Designing a minibinder against a DUF4388 domain-containing protein

The target, a DUF4388 domain-containing protein from unclassified Bdellovibrionales, possibly one domain of it: MLFEILNKHYQYHFSGAVNIIQLNGQNIGTIFLKNGRIIHSKTNNYANEQALIYLIYLVFHEPKNYKIMSEAGDHFFLATETIGDLKSILKKFKKFHDEILQIKKLGYNFFSNYQLSPDQTTSRNTLSTIDFQVLSEIIERKNVSRLLYENQLAETDLFFSIQNLMDKGIIKQQEEA

The starting binder, 74 residues long: MSILERLIRIAEERFPGEDPYDVEELARVFLRIVERNGYDYSDEELERVFEIFLLVPERYYGGDYEKFLERFER

This is the structural model for those sequences.
Amino acid sequence: MLFEILNKHYQYHFSGAVNIIQLNGQNIGTIFLKNGRIIHSKTNNYANEQALIYLIYLVFHEPKNYKIMSEAGDHFFLATETIGDLKSILKKFKKFHDEILQIKKLGYNFFSNYQLSPDQTTSRNTLSTIDFQVLSEIIERKNVSRLLYENQLAETDLFFSIQNLMDKGIIKQQEEA
Amino acid sequence: MSILERLIRIAEERFPGEDPYDVEELARVFLRIVERNGYDYSDEELERVFEIFLLVPERYYGGDYEKFLERFER
């Protein structure tokens, strides 16, 4: 769907913007093209490759919830280089998608309570800024649902961060009463 | 040596040269959070968990532990 549109734009050397719009009319992200090549993409939380993969993910999982609207134009000032070829983006998307599916098989961890684990095997050099933001939220509130419903972090970032923190033994999930 | 004194020493080593009052407060805030949340840690576990806890003021707040304390004292 979005892949087909981007591939068509590549074949016909489209220049302009591809907007991804929720049914309520909100633009959640834009992919910018020059002569059929992707030169920039953005969302509220991401830019360039990250934004592109995230938009592809959203449209792939819920295609009926989004409208894709292409608008011809000239956006040369956004970037001087392409993000990459579409084939490499599809490979990265496949990996991203498979990782999210594995996390979802573990259940919904956003509403569970967590605590700091004394059994850590962590290297501090392997934690991201997102991981520290999630830790801060867990310390304050024991769960991460606020980060999600306040749009502070994308659902996918929360999935990866919880998995990383759990895998490294930095946090553990509290059992339900 | 009390668990509070042991935690203060950990924080002093992590944030050398900082205001002793603020460093002590990090340990006190941590212990209040542990009590408030009902966590059951041994003293050795508290030390290990405190090392993780300190990553937040250090890395997420960029060493601005005063801003961290303002958020977590309530």

The target site combines a helical face, carrying F132, S136, I139 and E140, with a strand and loop running from Y114 past P118. The binder lays its third helix across both. Its loop around position 39 meets the strand, and its fourth helix lies near the target's E140. Every target residue named here is numbered above 100, and all mutations are in the binder. The structures are predicted, and the binding outcomes are computed from them rather than measured.

Mutant 1. R to H at position 71 replaces a fourth-helix arginine that forms salt bridges with target E137 and E140, close to the like charge of R146. The result is predicted to be a far looser binder than the starting design. No reliable pose emerges, perhaps because the shorter, mostly neutral histidine cannot pair with those glutamates.

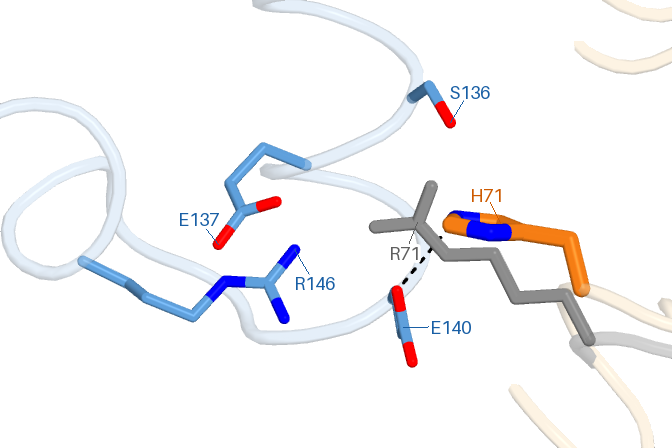
R to H at position 71, with the old side chain gray, the new one orange, and target S136, E137, E140 and R146 blue. These views use one predicted model apiece and draw its polar contacts as dashes; the text follows the consensus of the predictions, so the two can differ.

Mutant 2. Y to G at position 60 removes a third-helix ring that rests against target F132, Q133 and S136. Owing to this mutation, the modelled complex weakens greatly. The binder's placement becomes uncertain; glycine offers no side chain for packing and may also loosen the helix.

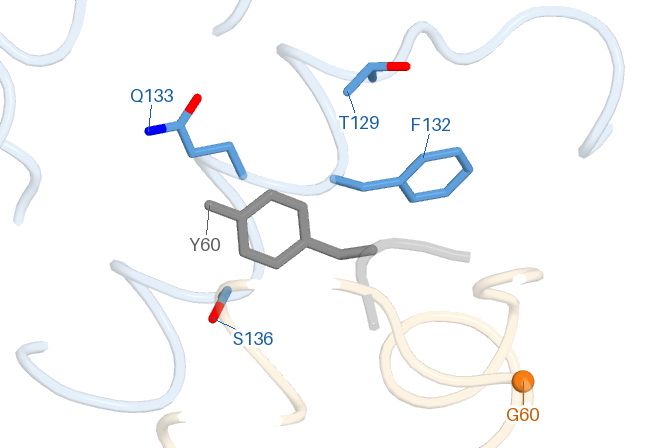
Y to G at position 60, laid onto the earlier pose, with target F132, Q133 and S136.

Mutant 3. E to A at position 58 changes a third-helix residue with no lasting target contact. Computed binding shows a loss relative to the starting design. Alanine makes no steady contact either, but binder I52 loses target I170 and binder Y60 loses S136, suggesting an indirect effect on how the helix sits.

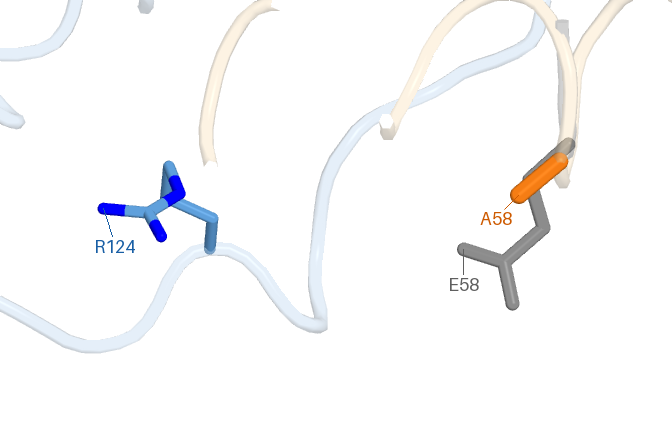
E to A at position 58, with target R124.

Mutant 4. V to L at position 29, in the second helix, comes with P to T at position 57, in the third. Neither original residue steadily touches the target. Under this pair, interaction is expected to be strongly disfavoured. There is no dependable pose, and contacts do not explain the loss; either mutation might disturb the binder's own fold.

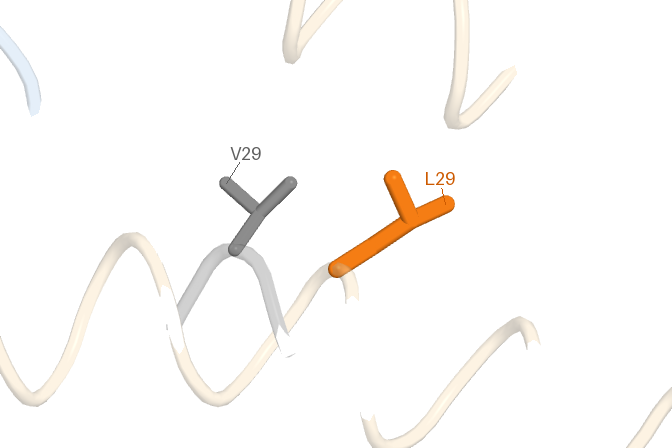
V to L at position 29, with no target residue near enough to draw.

Mutant 5. E to I at position 45 and R to L at position 59 alter third-helix residues that lean on target P118 and F132, respectively. This mutant is predicted to bind far more loosely than the starting design. Its position on the target is unresolved, and the effects of the two hydrophobic replacements cannot be separated.

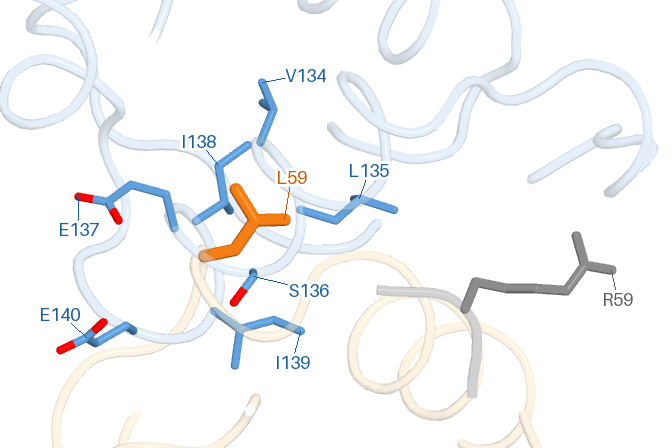
R to L at position 59, laid onto the earlier pose, with target residues V134 through E140.

Mutant 6. E to M at position 45 changes only the glutamate beside target P118. With this mutation, the modelled complex weakens. Methionine still meets P118, but binder R48 loses its hydrogen bond to that proline's backbone, which may account for the cost.

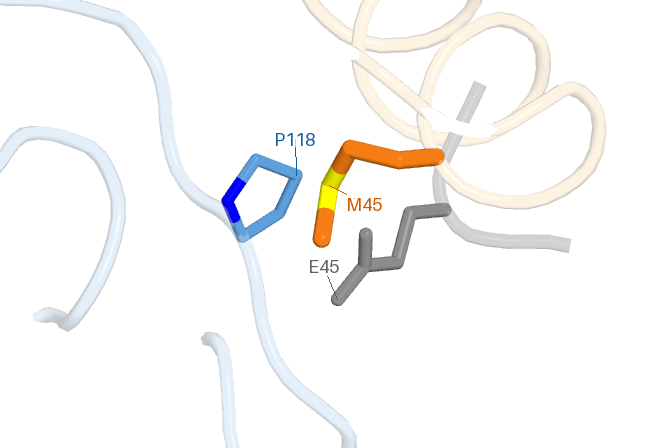
E to M at position 45, with target P118.

Mutant 7. Y to N at position 60 puts a small amide in place of the ring covering target F132, Q133 and S136. The predicted result is a loss of binding relative to the starting design. Asparagine only grazes F132, and a new hydrogen bond from binder R71 to target S136 apparently cannot replace the aromatic packing.

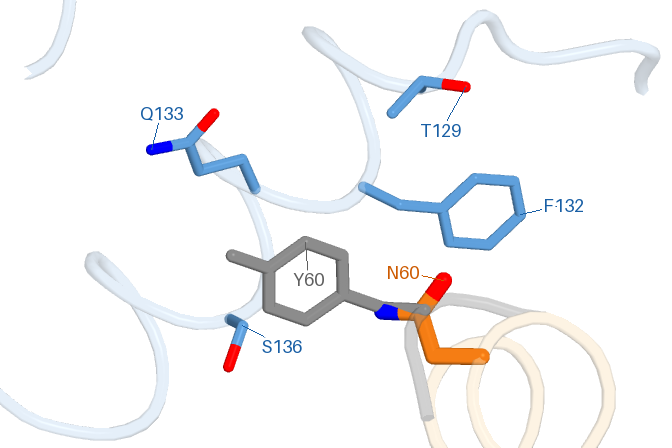
Y to N at position 60, with target F132, Q133 and S136.

Mutant 8. F to Y at position 53 and Y to E at position 61 change third-helix rings that respectively press on target I139 and brush S136. Interaction is expected to be disfavoured. Y53 keeps I139, while E61 has no steady partner. Binder Y60 loses S136, and binder R71 loses both its E140 salt bridge and its proximity to R146. Either mutation could cause these shifts.

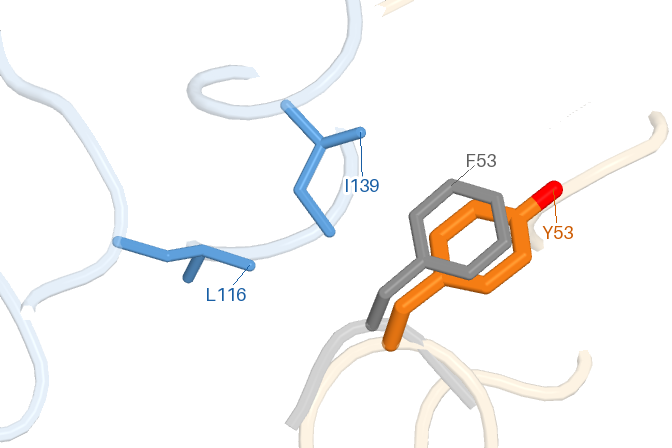
F to Y at position 53, with target L116 and I139.

Mutant 9. P to E at position 20, in the second helix, accompanies D to R at position 40, in the following loop. Neither old residue holds a steady target contact. The result is a tighter predicted binder, and it becomes the best design so far, with both mutations carried forward. E20 stays off the interface and R40 just reaches target A177, while binder N37 gains a backbone hydrogen bond to target Q174 and binder Y39 settles against it. A better-seated loop may explain the gain, but neither mutation can be credited alone.

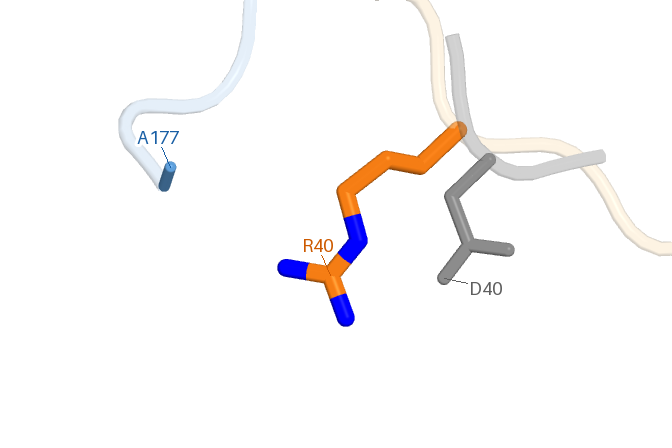
D to R at position 40, with target A177.

Mutant 10. L to I at position 55 reshapes a third-helix side chain lying against target F132. The modelled complex stays about as strong as the best design so far, and leucine is retained. Isoleucine still meets F132, which may be enough here. Binder R71 gains contact with S136, while binder V56 loses S136 and I139, and Y60 loses Q133.

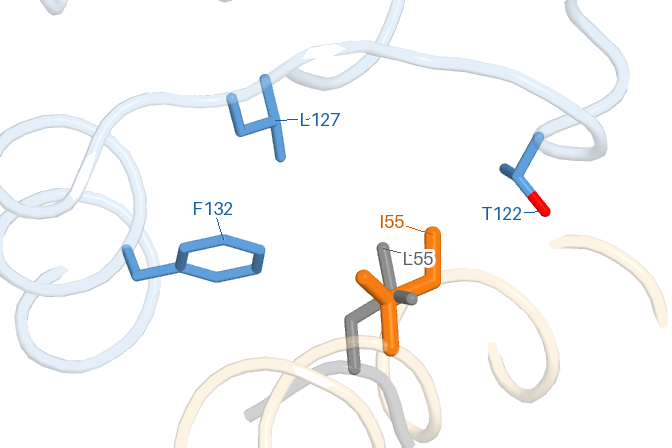
L to I at position 55, with target T122, L127 and F132.

Mutant 11. R to K at position 36 changes a second-helix residue without a steady target partner, and G to S at position 38 changes a loop residue that skims target Q174. Computed binding shows a large loss relative to the best design so far. No trustworthy pose results. The loop may need a backbone shape that favours glycine, though the lysine could also be responsible.

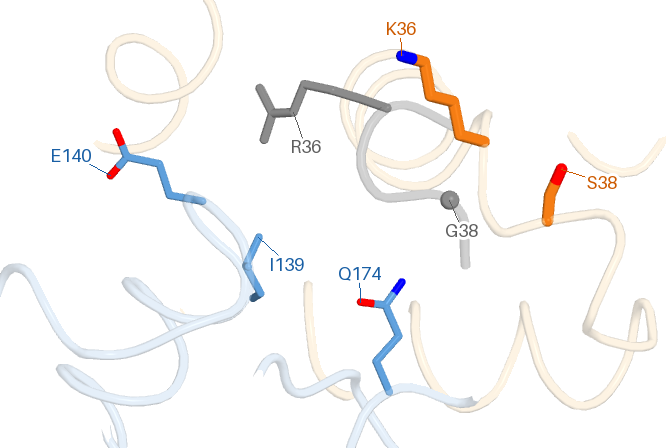
R to K at position 36 and G to S at position 38, laid onto the earlier pose, with target I139, E140 and Q174.

Mutant 12. Y to Q at position 39 is paired with V to W at position 49. The loop tyrosine hydrogen-bonds to the backbone of target Y114 and contacts Q115, K142 and Q174; the third-helix valine sits against L116 and P118. Under these mutations, interaction is predicted to be heavily disfavoured. The binder cannot be placed reliably, and lost aromatic packing at 39, crowding at 49, or both could be the cause.

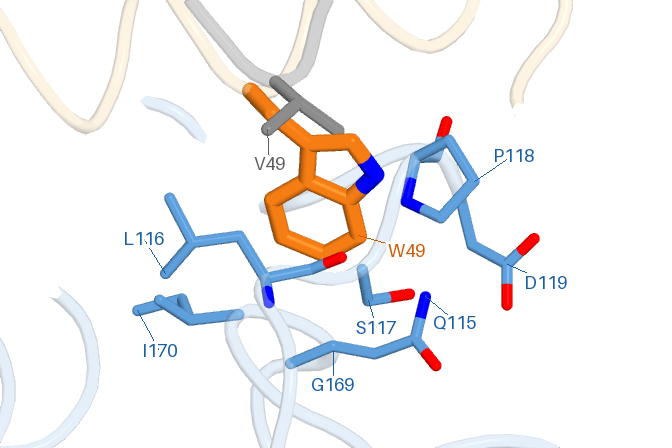
V to W at position 49, laid onto the earlier pose, with target L116, S117, P118 and I170.

Mutant 13. E to G at position 45 removes the side chain touching target P118. The mutant is predicted to bind about as tightly as the best design so far, and is not carried forward. Glycine scarcely reaches P118, but binder Y41 gains packing with target L116, and binder V49 with S117. The glutamate thus seems dispensable, although not every replacement suits the position.

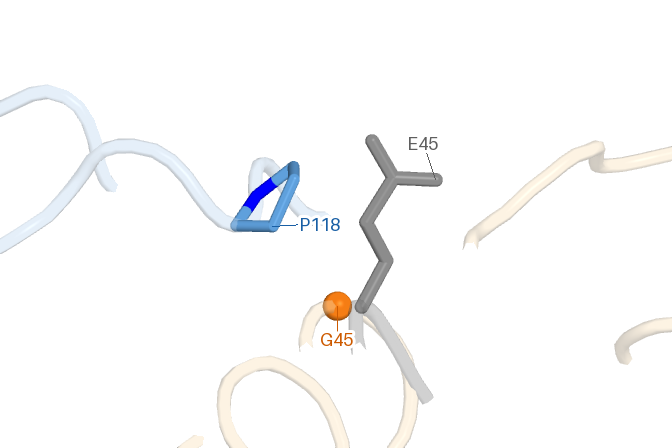
E to G at position 45, with target P118.

Mutant 14. Y to W at position 39 enlarges the loop residue that bonds to the target's Y114 backbone and touches Q115, K142 and Q174. Owing to this mutation, the modelled complex strengthens, and W39 joins the best design so far. Tryptophan gives up the Y114 bond and K142 contact, keeps Q115 and Q174, and reaches L116, I138 and I139. Covering these hydrophobic residues probably outweighs the lost bond. Binder R36 also gains a hydrogen bond to the I139 backbone, binder N37 a backbone hydrogen bond with K142, and binder I52 contact with Q120.

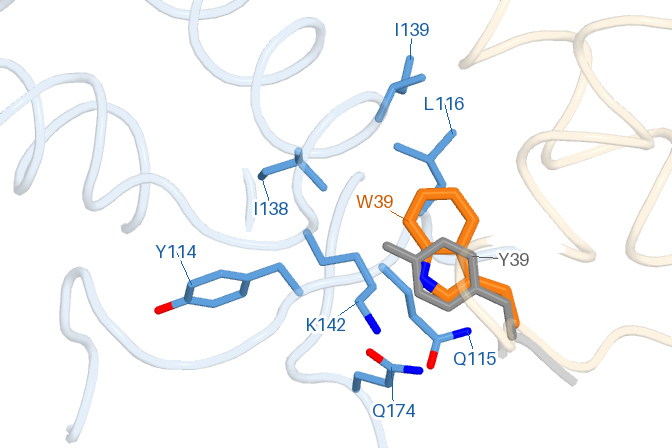
Y to W at position 39, with target Y114, Q115, L116, I138, I139, K142 and Q174.

Mutant 15. I to V at position 52 shortens a third-helix residue nestled against target L116, Q120 and I170, while Y to Q at position 60 removes the ring on F132, Q133 and S136. Predicted binding shows a loss relative to the best design so far. Both new residues touch their patches only lightly. Binder Y41 loses P118, though W39 gains a hydrogen bond to the target's Y114 backbone. Thinner packing at either position could explain the loss.

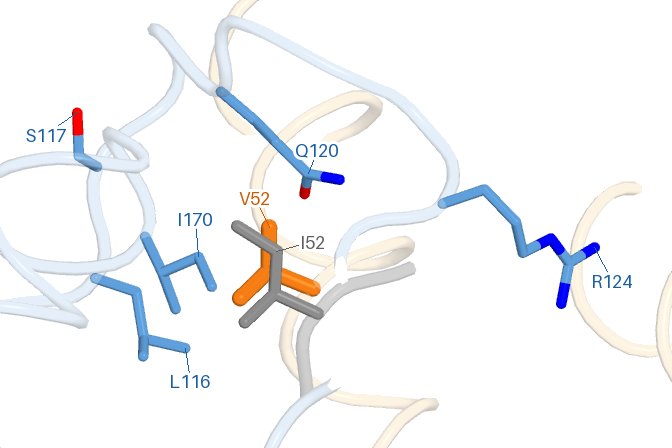
I to V at position 52, with target L116, S117, Q120 and I170.

Mutant 16. V to F at position 49 puts a ring where valine fits against target L116 and P118. Interaction is expected to be sharply disfavoured. As in the mutant with tryptophan here, no credible pose appears, suggesting too little room for an aromatic side chain.

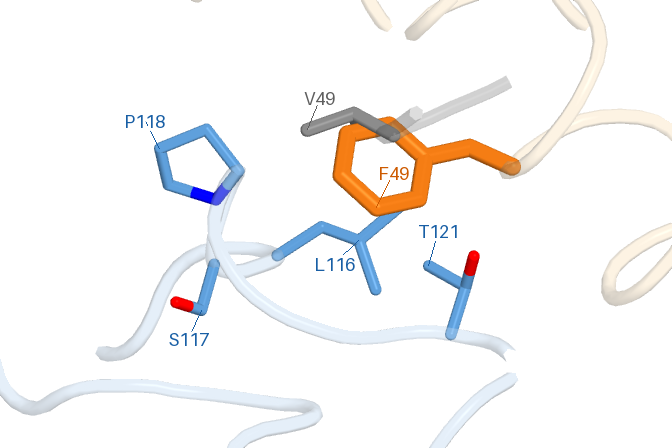
V to F at position 49, with target L116, S117, P118 and T121.

Mutant 17. E to F at position 51 replaces a third-helix glutamate that pairs with target R124 in the starting design but has no steady contact in the best design so far. The result is about as tight a predicted binder, and glutamate stays. Phenylalanine finds no lasting partner either, so this position probably contributes little.

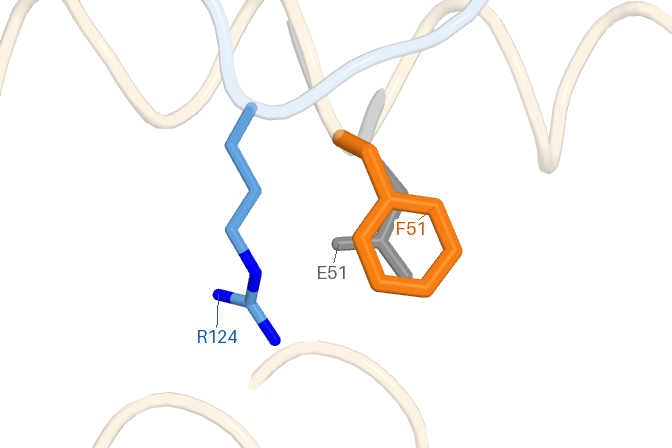
E to F at position 51, with target R124.

Mutant 18. I to V at position 52, now alone, trims the side chain against target L116, Q120 and I170. The modelled complex holds about as well as before, and isoleucine is retained. Valine loses I170 but keeps L116 and Q120. The loss in mutant 15 therefore probably stems from glutamine at 60, alone or in combination with the valine.

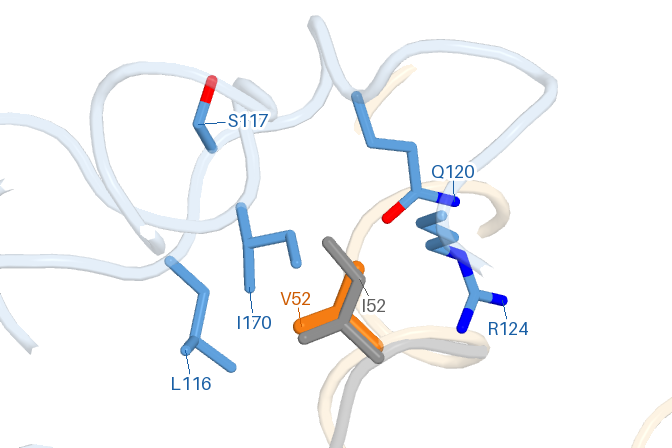
I to V at position 52, with target L116, Q120, R124 and I170.

The best design overall is mutant 14, which carries P to E at position 20, Y to W at position 39 and D to R at position 40. It is predicted to bind far better than the starting design, with a confidently modelled interface.

Its sequence: MSILERLIRIAEERFPGEDEYDVEELARVFLRIVERNGWRYSDEELERVFEIFLLVPERYYGGDYEKFLERFER

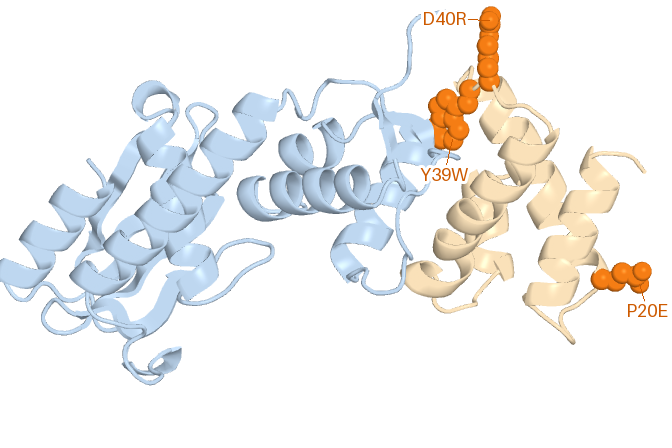
The whole final complex, with the target pale blue, the binder pale orange, and side chains that differ from the start as orange spheres.

For this target, the predictions favour two aromatic anchors on the binder: tryptophan at 39, reaching target L116, I138 and I139, and tyrosine at 60, against F132, Q133 and S136. Between them they favour a compact valine at 49 and aliphatic residues at 52 and 55, where small changes in shape are tolerated. Binder F53, V56 and F72 complete the modelled packing around target I139. The favoured design also keeps arginine at 71 opposite target E140, and hydrogen bonds from binder R36, N37, Y41 and R48 to the target backbone. Binder E20 and R40 are supported only as a pair.

The predictions argue against an aromatic ring at 49, glycine or an amide at 60, histidine at 71 and methionine at 45. They also favour caution away from direct contacts: position 51 tolerates phenylalanine, but alanine at 58 and the paired mutations at 29 and 57 weaken computed binding even though the original residues make no steady contact with the target.